Q: The target is a DUF2845 domain-containing protein from Pseudomonas, or possibly one domain of it, with this sequence: MVNGKHIAVLAWMFLAFSASSEASSMRCGTSIVSEGDTMQQVLDKCGAPISKEVWQPKLRVNGVPEKGAAKLEFWTYGPSGGVYRKLRFIDDRLVEVQIEWR

The starting design is a 75-residue minibinder: QEQERFNLERKGRELKRLAQRMENNFIYQMRQMQRLARALGMMGSKEAKRIFKDLSKLQDRYLEEFYRFARRELQ

Co-folded model of the target and the binder:
């Protein structure tokens, strides 16, 4: 039997539903990874991805990275619900989660 | 034939955008429920953990149904 406190919590949650953010995030069970999380934080919350792709930063002739060059890394998770999710990291930080289906 | 491909690609982008919005809404919902549990001193309780797990399963099932619908619409 649901008491009045649980009903009020659920009703409040429905009212807040319409105020959602557009920021890229991914839910892994009851854990959430979001833009700004490190690769280690994502591993801790979601486990290993099914694949990774690493792009090293471009370097100048003196071995110093070009201005604005960054290490890029892409992790793919899934399938979950029939889709894959591709995470893009820039310099160890999650910057985007994109749904991928076929 | 060219028009049909353009229309299908646009529909796919729109459905993908909607899916992203739904996932973000579900993530926000989970966050707010966890915030409430923390404010009530219930974050570690067995009851709160069960509620979070049940919510995550419901969200997974709802997203699966949407993705199944979206795949049919793109065929």
């Amino acid at each position: 039997m649901v008491n009045g406190k649980h009903i009020a919590v659920l009703a409040w949650m429905f009212l807040a539903f319409s105020a959602s953010s557009e920021a890229s995030s991914m839910r892994c069970g009851t854990s959430i990874v979001s833009e700004g999380d490190t690769m280690q934080q994502v591993l801790d919350k979601c486990g290993a991805p099914i694949s990774k792709e690493v792009w090293q930063p471009k370097l100048r002739v003196n071995g110093v990275p070009e201005k604005g060059a960054a290490k890029l890394e892409f992790w793919t998770y899934g399938p979950s619900g029939g889709v894959y999710r591709k995470l893009r990291f820039i310099d160890d930080r999650l910057v985007e989660v994109q749904i991928e289906w076929r | 034939q060219e028009q049909e491909r353009f229309n299908l690609e646009r529909k796919g982008r729109e459905l993908k955008r909607l899916a992203q919005r739904m996932e973000n809404n579900f993530i926000y919902q989970m966050r707010q429920m966890q915030r409430l549990a923390r404010a009530l001193g219930m974050m570690g309780s067995k009851e709160a953990k069960r509620i979070f797990k049940d919510l995550s399963k419901l969200q997974d099932r709802y997203l699966e149904e949407f993705y199944r619908f979206a795949r049919r619409e793109l065929q």

Where does it sit on the target?

A: Its two helices lie against strands carrying target Arg27, Ile32, Arg85 and Ile99, and loops carrying Thr30, Gly81, Val83, Trp101 and Arg102. The site mixes positive charges with hydrophobic surface. Every structure and binding outcome here is computed, not measured.

Q: The starting design is the first incumbent, meaning the best so far. Is binding lost with binder Asp60 to Tyr?

A: Yes, predicted binding declines sharply. Asp60, on helix 2, forms a salt bridge with target Arg27. Tyrosine removes the charge and adds a bulky ring, either of which could explain why the variant has no reliable pose. Asp60 stays.

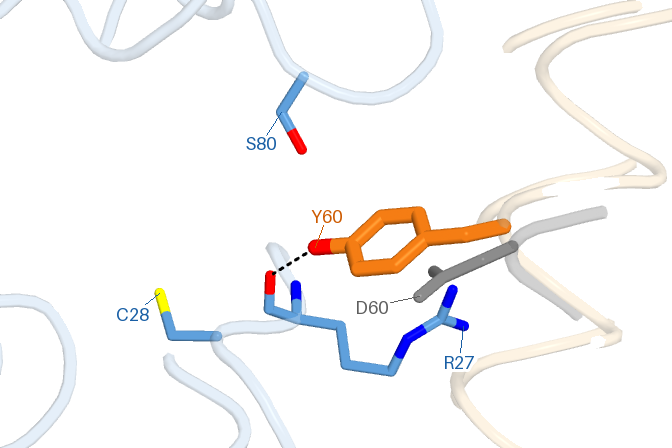
Binder Asp60 to Tyr near target Arg27, Cys28 and Ser80, with the old side chain gray, the new one orange and target residues blue. Throughout, dashed lines are the polar contacts of just the one model drawn; some don't hold up in repeat predictions, and the text doesn't count them.

Q: Does the Glu23 to Asp variant show enhanced affinity over the incumbent?

A: No, predicted affinity is comparable. On helix 1, Glu23 pairs with target Arg85 and rests against Ile99. The shorter aspartate keeps both contacts and, as the pose shifts, also pairs with target Arg27. Binder Phe26 and Ile27 now touch that arginine, but Gln59 loses its hydrogen bond to it. Gains and losses may cancel, and Glu23 stays.

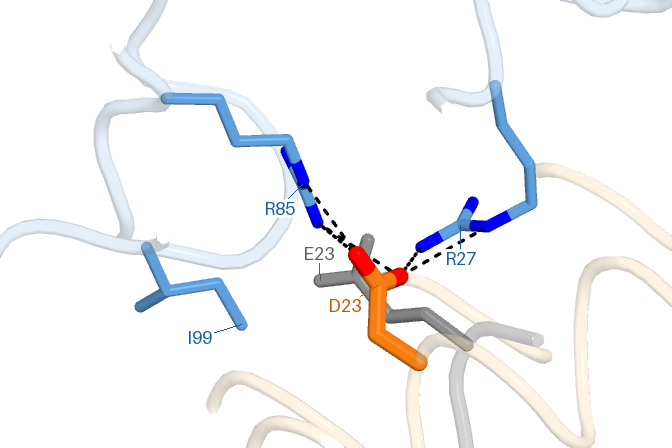
Binder Glu23 to Asp, with target Arg27, Arg85 and Ile99.

Q: How does Glu23 to Met look for binding?

A: Poor; modelled binding deteriorates greatly. Methionine is a long, nonpolar side chain that cannot pair with target Arg85, and the binder can no longer be placed with confidence. This variant alone cannot separate losing the acid from gaining the methionine. It is dropped.

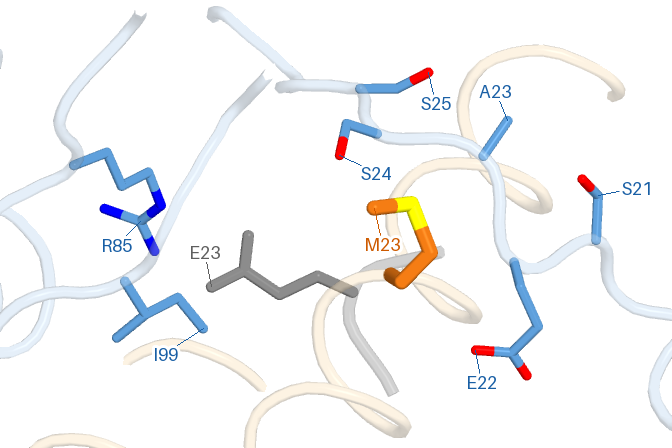
Binder Glu23 to Met, laid onto the incumbent's pose near target Ser25, Arg85 and Ile99.

Q: Quick question: does binder Ile27 to Phe make it bind the target better?

A: No, it is predicted to bind far worse. Ile27, on helix 1, nestles against target Ser25, Met26 and Ile32, whereas no dependable pose emerges with phenylalanine. Both are hydrophobic, so the likely problem is fitting a large, rigid ring against these strands. Ile27 stays.

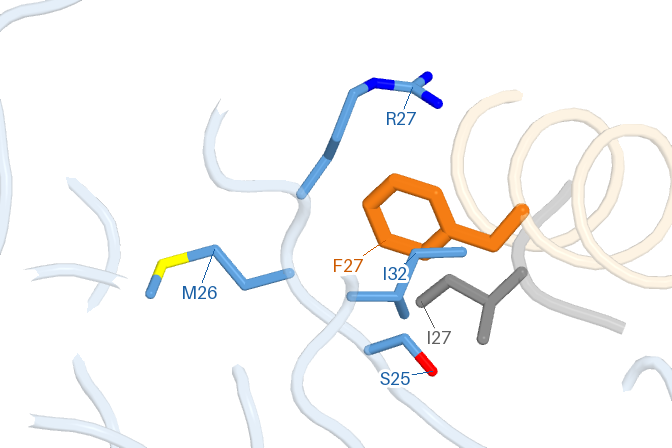
Binder Ile27 to Phe, with target Ser25, Met26, Arg27 and Ile32.

Q: Weaker or stronger: the binder with Gln20 to Arg, Met30 to Leu and Glu64 to Ala?

A: Weaker, by prediction. On helix 1, Leu30 keeps methionine's contact with target Ile32 and adds Arg27 and Thr30, but Arg20 only grazes target Ile99, where glutamine packs. On helix 2, Ala64 hardly reaches target Gly81, like the glutamate it replaces. Binder Glu23, Gln59 and Tyr67 also lose some packing. A more positive binder may suit this arginine-rich site poorly, though no single mutation can be blamed. None is kept.

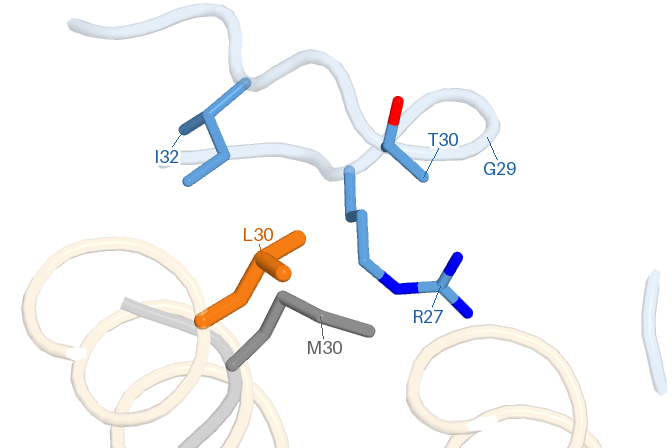
Binder Met30 to Leu, with target Arg27, Gly29, Thr30 and Ile32.

Q: Is binding lost with binder Ala19 to Gly?

A: No, the prediction shows a gain. Ala19, on helix 1, just brushes target Ile99 and Trp101, and glycine brushes only Ile99. Elsewhere, binder Ser56 now meets target Gly29, and binder Arg71 meets target Gly82. Removing the methyl group may let the helices settle differently, but the local contacts do not explain the gain. This variant becomes the incumbent.

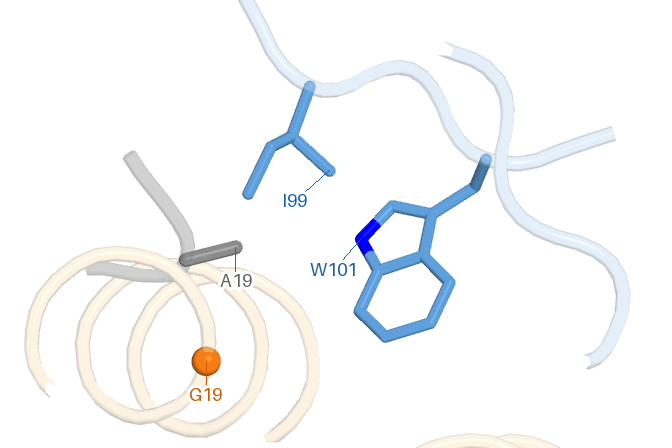
Binder Ala19 to Gly, with target Ile99 and Trp101.

Q: Does the Lys16 to Glu variant show enhanced affinity over that incumbent?

A: Yes, computed affinity is enhanced. Lys16, on helix 1, lies against target Ile99 and Trp101 and hydrogen-bonds to the Ile99 backbone. Glutamate gives up Ile99, keeps Trp101 and forms a salt bridge with target Arg102. Binder Leu63 also gains packing against target Gly81, and binder Glu64 a backbone hydrogen bond with it. The reversed charge plausibly complements this positive end of the target. Glu16 is carried forward with Gly19.

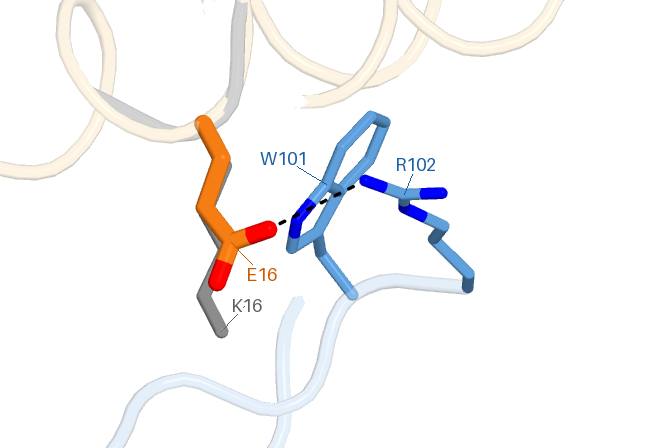
Binder Lys16 to Glu near target Trp101 and Arg102, with the old binder laid onto the new pose.

Q: How do Ile27 to Met, Tyr67 to Val and Arg71 to Met look together?

A: Poor; predicted binding deteriorates. The pose shifts, and binder Met27 keeps isoleucine's contacts while adding target Arg27. On helix 2, Val67 retains target Trp101 but loses the Val83 contact that tyrosine makes. Met71 touches target Arg102 but cannot supply arginine's hydrogen bonds to the backbone of target Gly82 and Trp101. A looser hold on these loops may be the cause, although the mutations are not separated. The incumbent stands.

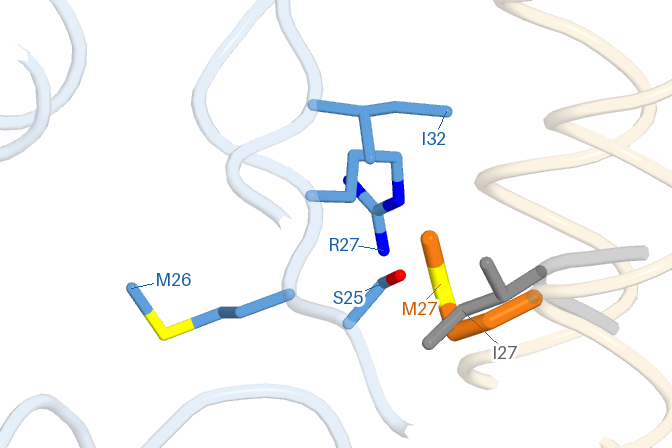
Binder Ile27 to Met, with target Ser25, Met26, Arg27 and Ile32.

Q: Does Arg21 to Glu make the binder bind the target better?

A: No, modelled binding stays about the same. Neither side chain at this helix 1 position makes a lasting target contact, which suggests that negative charge does little without a partner. Arg21 stays.

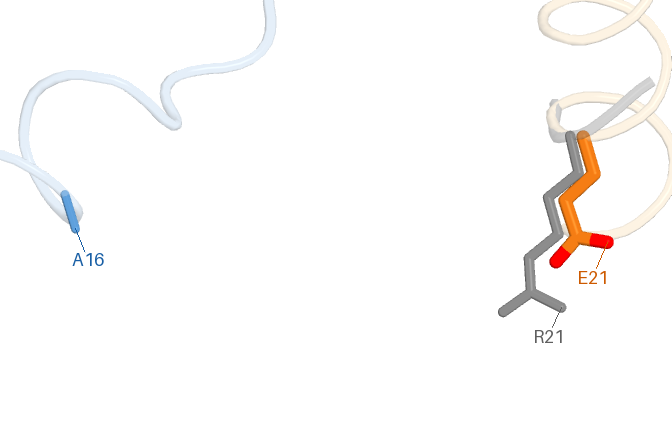
Binder Arg21 to Glu, with target Ala16.

Q: Weaker or stronger: the binder with Met30 to Glu?

A: Much weaker, in the prediction. In the incumbent, Met30 lies against target Arg27 and Ile32. Glutamate trades that packing for a salt bridge with Arg27, and binder Glu64 loses contact with target Gly82. The new charge pair probably cannot repay the lost hydrophobic contact and the cost of drawing a carboxylate out of water. Met30 stays.

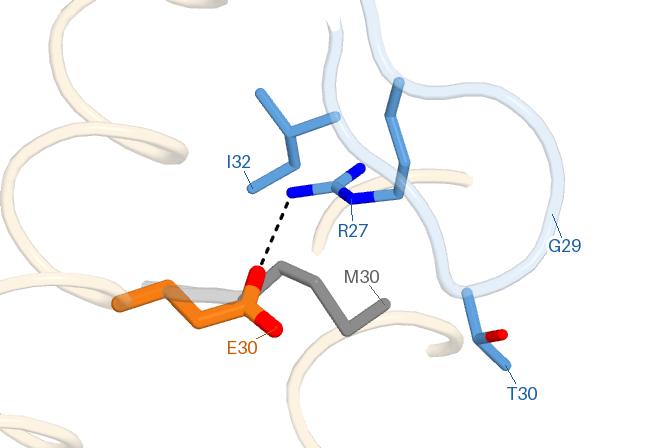
Binder Met30 to Glu, with target Arg27, Gly29, Thr30 and Ile32.

Q: Is binding lost with Gln29 to Met, Phe52 to Thr and Leu74 to Phe?

A: Yes, predicted binding falls steeply. In the incumbent, Gln29 on helix 1 touches target Trp12, while Phe52 and Leu74 on helix 2 meet target Thr30 and Trp101, respectively. The variant has no trustworthy pose. Threonine may be too small, or phenylalanine may crowd the tryptophan, but the cause is unresolved. All three are discarded.

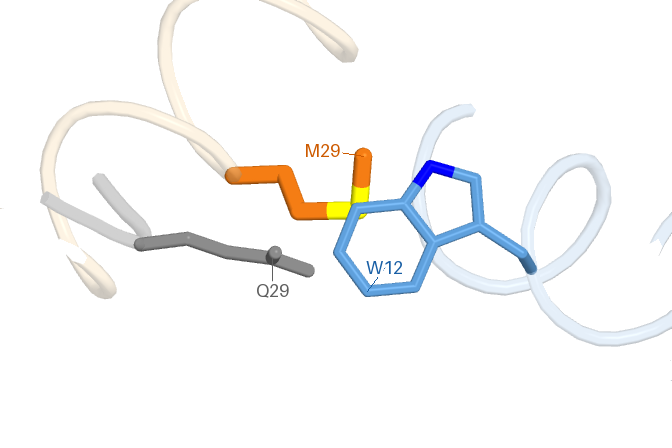
Binder Gln29 to Met, laid onto the incumbent's pose near target Trp12.

Q: Does the variant with Gly12 to Glu, Asn25 to Ala and Ser56 to Ala show enhanced affinity?

A: Yes, predicted affinity is enhanced. On helix 1, Gly12 offers target Arg102 only a backbone hydrogen bond, whereas glutamate packs against it and forms a salt bridge. Ala25 gives up asparagine's faint contacts with target Phe17 and Ala19. On helix 2, Ala56 keeps the backbone hydrogen bond to target Arg27, which needs no serine hydroxyl. The salt bridge may help, and all three new residues favor helices more than the old ones, so credit belongs to the set. This is the new incumbent.

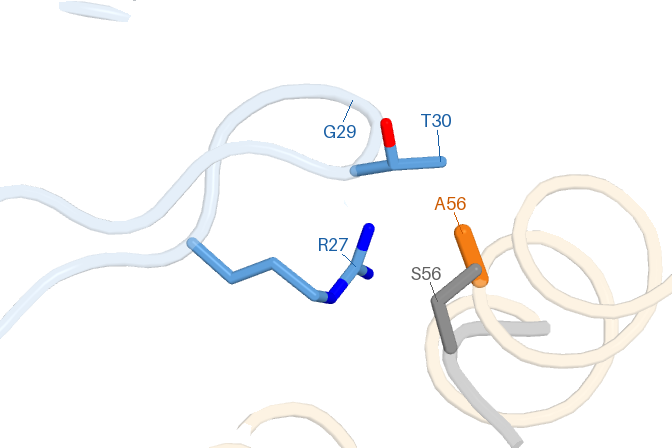
Binder Ser56 to Ala, with target Arg27, Gly29 and Thr30.

Q: How do Glu12 to Tyr, Ala56 to Val and Tyr67 to Arg look for binding?

A: Very poor; computed binding deteriorates greatly. In a shifted pose, Tyr12 contacts target Trp101 and the salt bridge to Arg102 is gone. Val56 touches target Gly29 and Thr30 but loses the backbone bond to Arg27. Arg67 keeps tyrosine's partners, target Val83 and Trp101, and adds a hydrogen bond to the Gly82 backbone. Lost charge pairing and added positive charge may outweigh the new contacts, but no mutation is isolated. The incumbent stands.

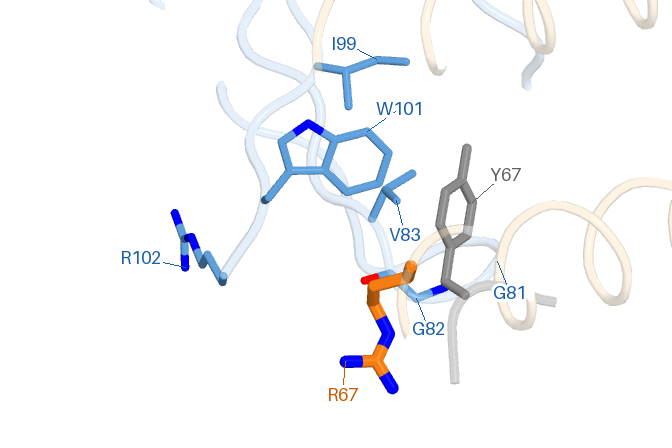
Binder Tyr67 to Arg, with target Gly82, Val83, Trp101 and their neighbors.

Q: Does Glu16 to Leu make the binder bind better?

A: No, it is expected to bind far worse. In this incumbent, Glu16 rests against target Trp101, while binder Glu12 pairs with target Arg102. Leucine keeps Trp101 and adds target Ile99, but Glu12 switches to Trp101 and loses its salt bridge. The harm may therefore be indirect, through a neighbor's interaction. Glu16 stays.

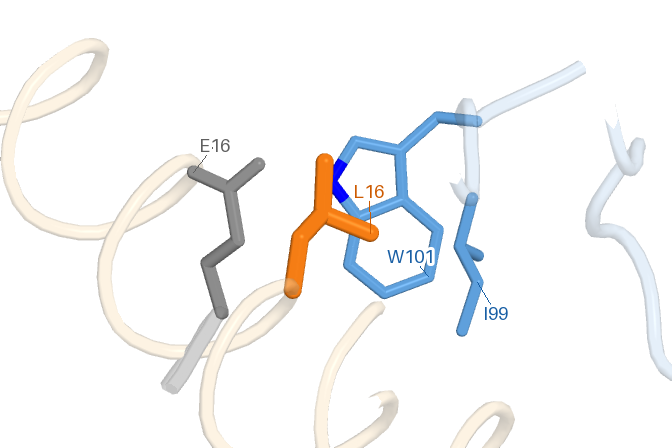
Binder Glu16 to Leu, with target Ile99 and Trp101.

Q: Weaker or stronger: the binder with Glu23 to Gly?

A: Neither; predicted binding is about the same. Glycine loses both the salt bridge with target Arg85 and the packing against Ile99, so those contacts appear dispensable in this incumbent. With no gain, Glu23 stays.

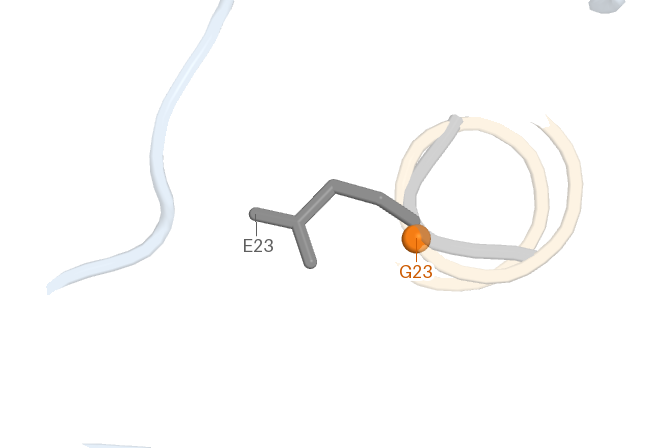
Binder Glu23 to Gly, with the old binder laid onto the new pose and no target residue close enough to draw.

Q: Is binding lost with Glu23 to Leu?

A: Yes, modelled binding declines sharply, and no convincing pose replaces the one in which Glu23 meets target Arg85 and Ile99. The missing salt bridge cannot be the whole reason, because glycine lacks it too. Since aspartate and glycine are tolerated while methionine and leucine are not, the likelier problem is nonpolar bulk beside Arg85. The incumbent stands.

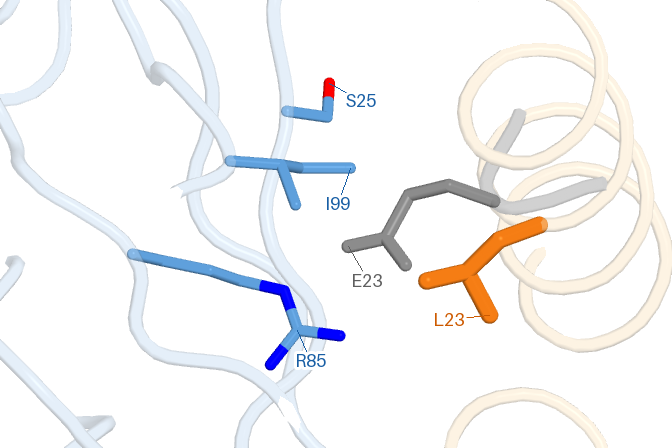
Binder Glu23 to Leu, laid onto the incumbent's pose near target Ser25, Arg85 and Ile99.

Q: Which design is best overall?

A: The one carrying Gly12 to Glu, Lys16 to Glu, Ala19 to Gly, Asn25 to Ala and Ser56 to Ala. It is predicted to bind far better than the start, with a confidently modelled interface. Its sequence is: QEQERFNLERKERELERLGQRMENAFIYQMRQMQRLARALGMMGSKEAKRIFKDLAKLQDRYLEEFYRFARRELQ

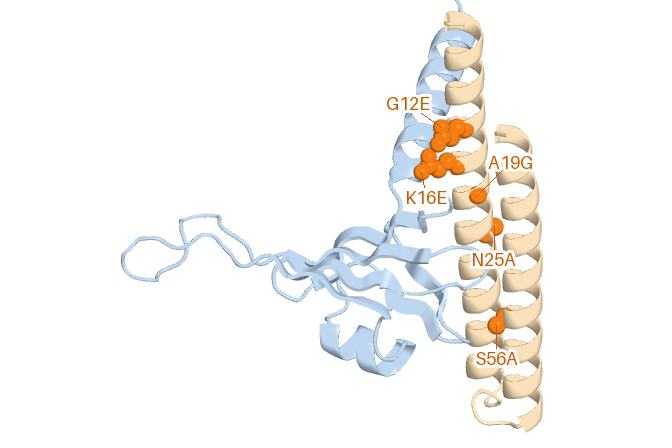
The final complex, with the target pale blue, the binder pale orange and side chains that differ from the start as orange spheres.

Q: What does this target want from a binder?

A: The predictions favor well-placed acids: binder Asp60 against target Arg27, and binder Glu12 and Glu16 beside target Arg102 and Trp101. They favor nonpolar Ile27 and Met30 over target Ile32, and small residues at binder positions 19 and 56, though 56 changes only alongside other mutations. On helix 2, the best model has Phe52 on target Thr30, binder Tyr67, Ala70 and Leu74 around target Trp101, and binder Arg71 hydrogen-bonding to the target's loop backbone.

They disfavor phenylalanine at binder position 27, tyrosine at 60, leucine at 16, glutamate at 30 and large nonpolar side chains at 23, where an acid or glycine is tolerated. A new contact, even a salt bridge, is a poor trade in these models if it costs the packing on target Ile32 or the pairing with target Arg102.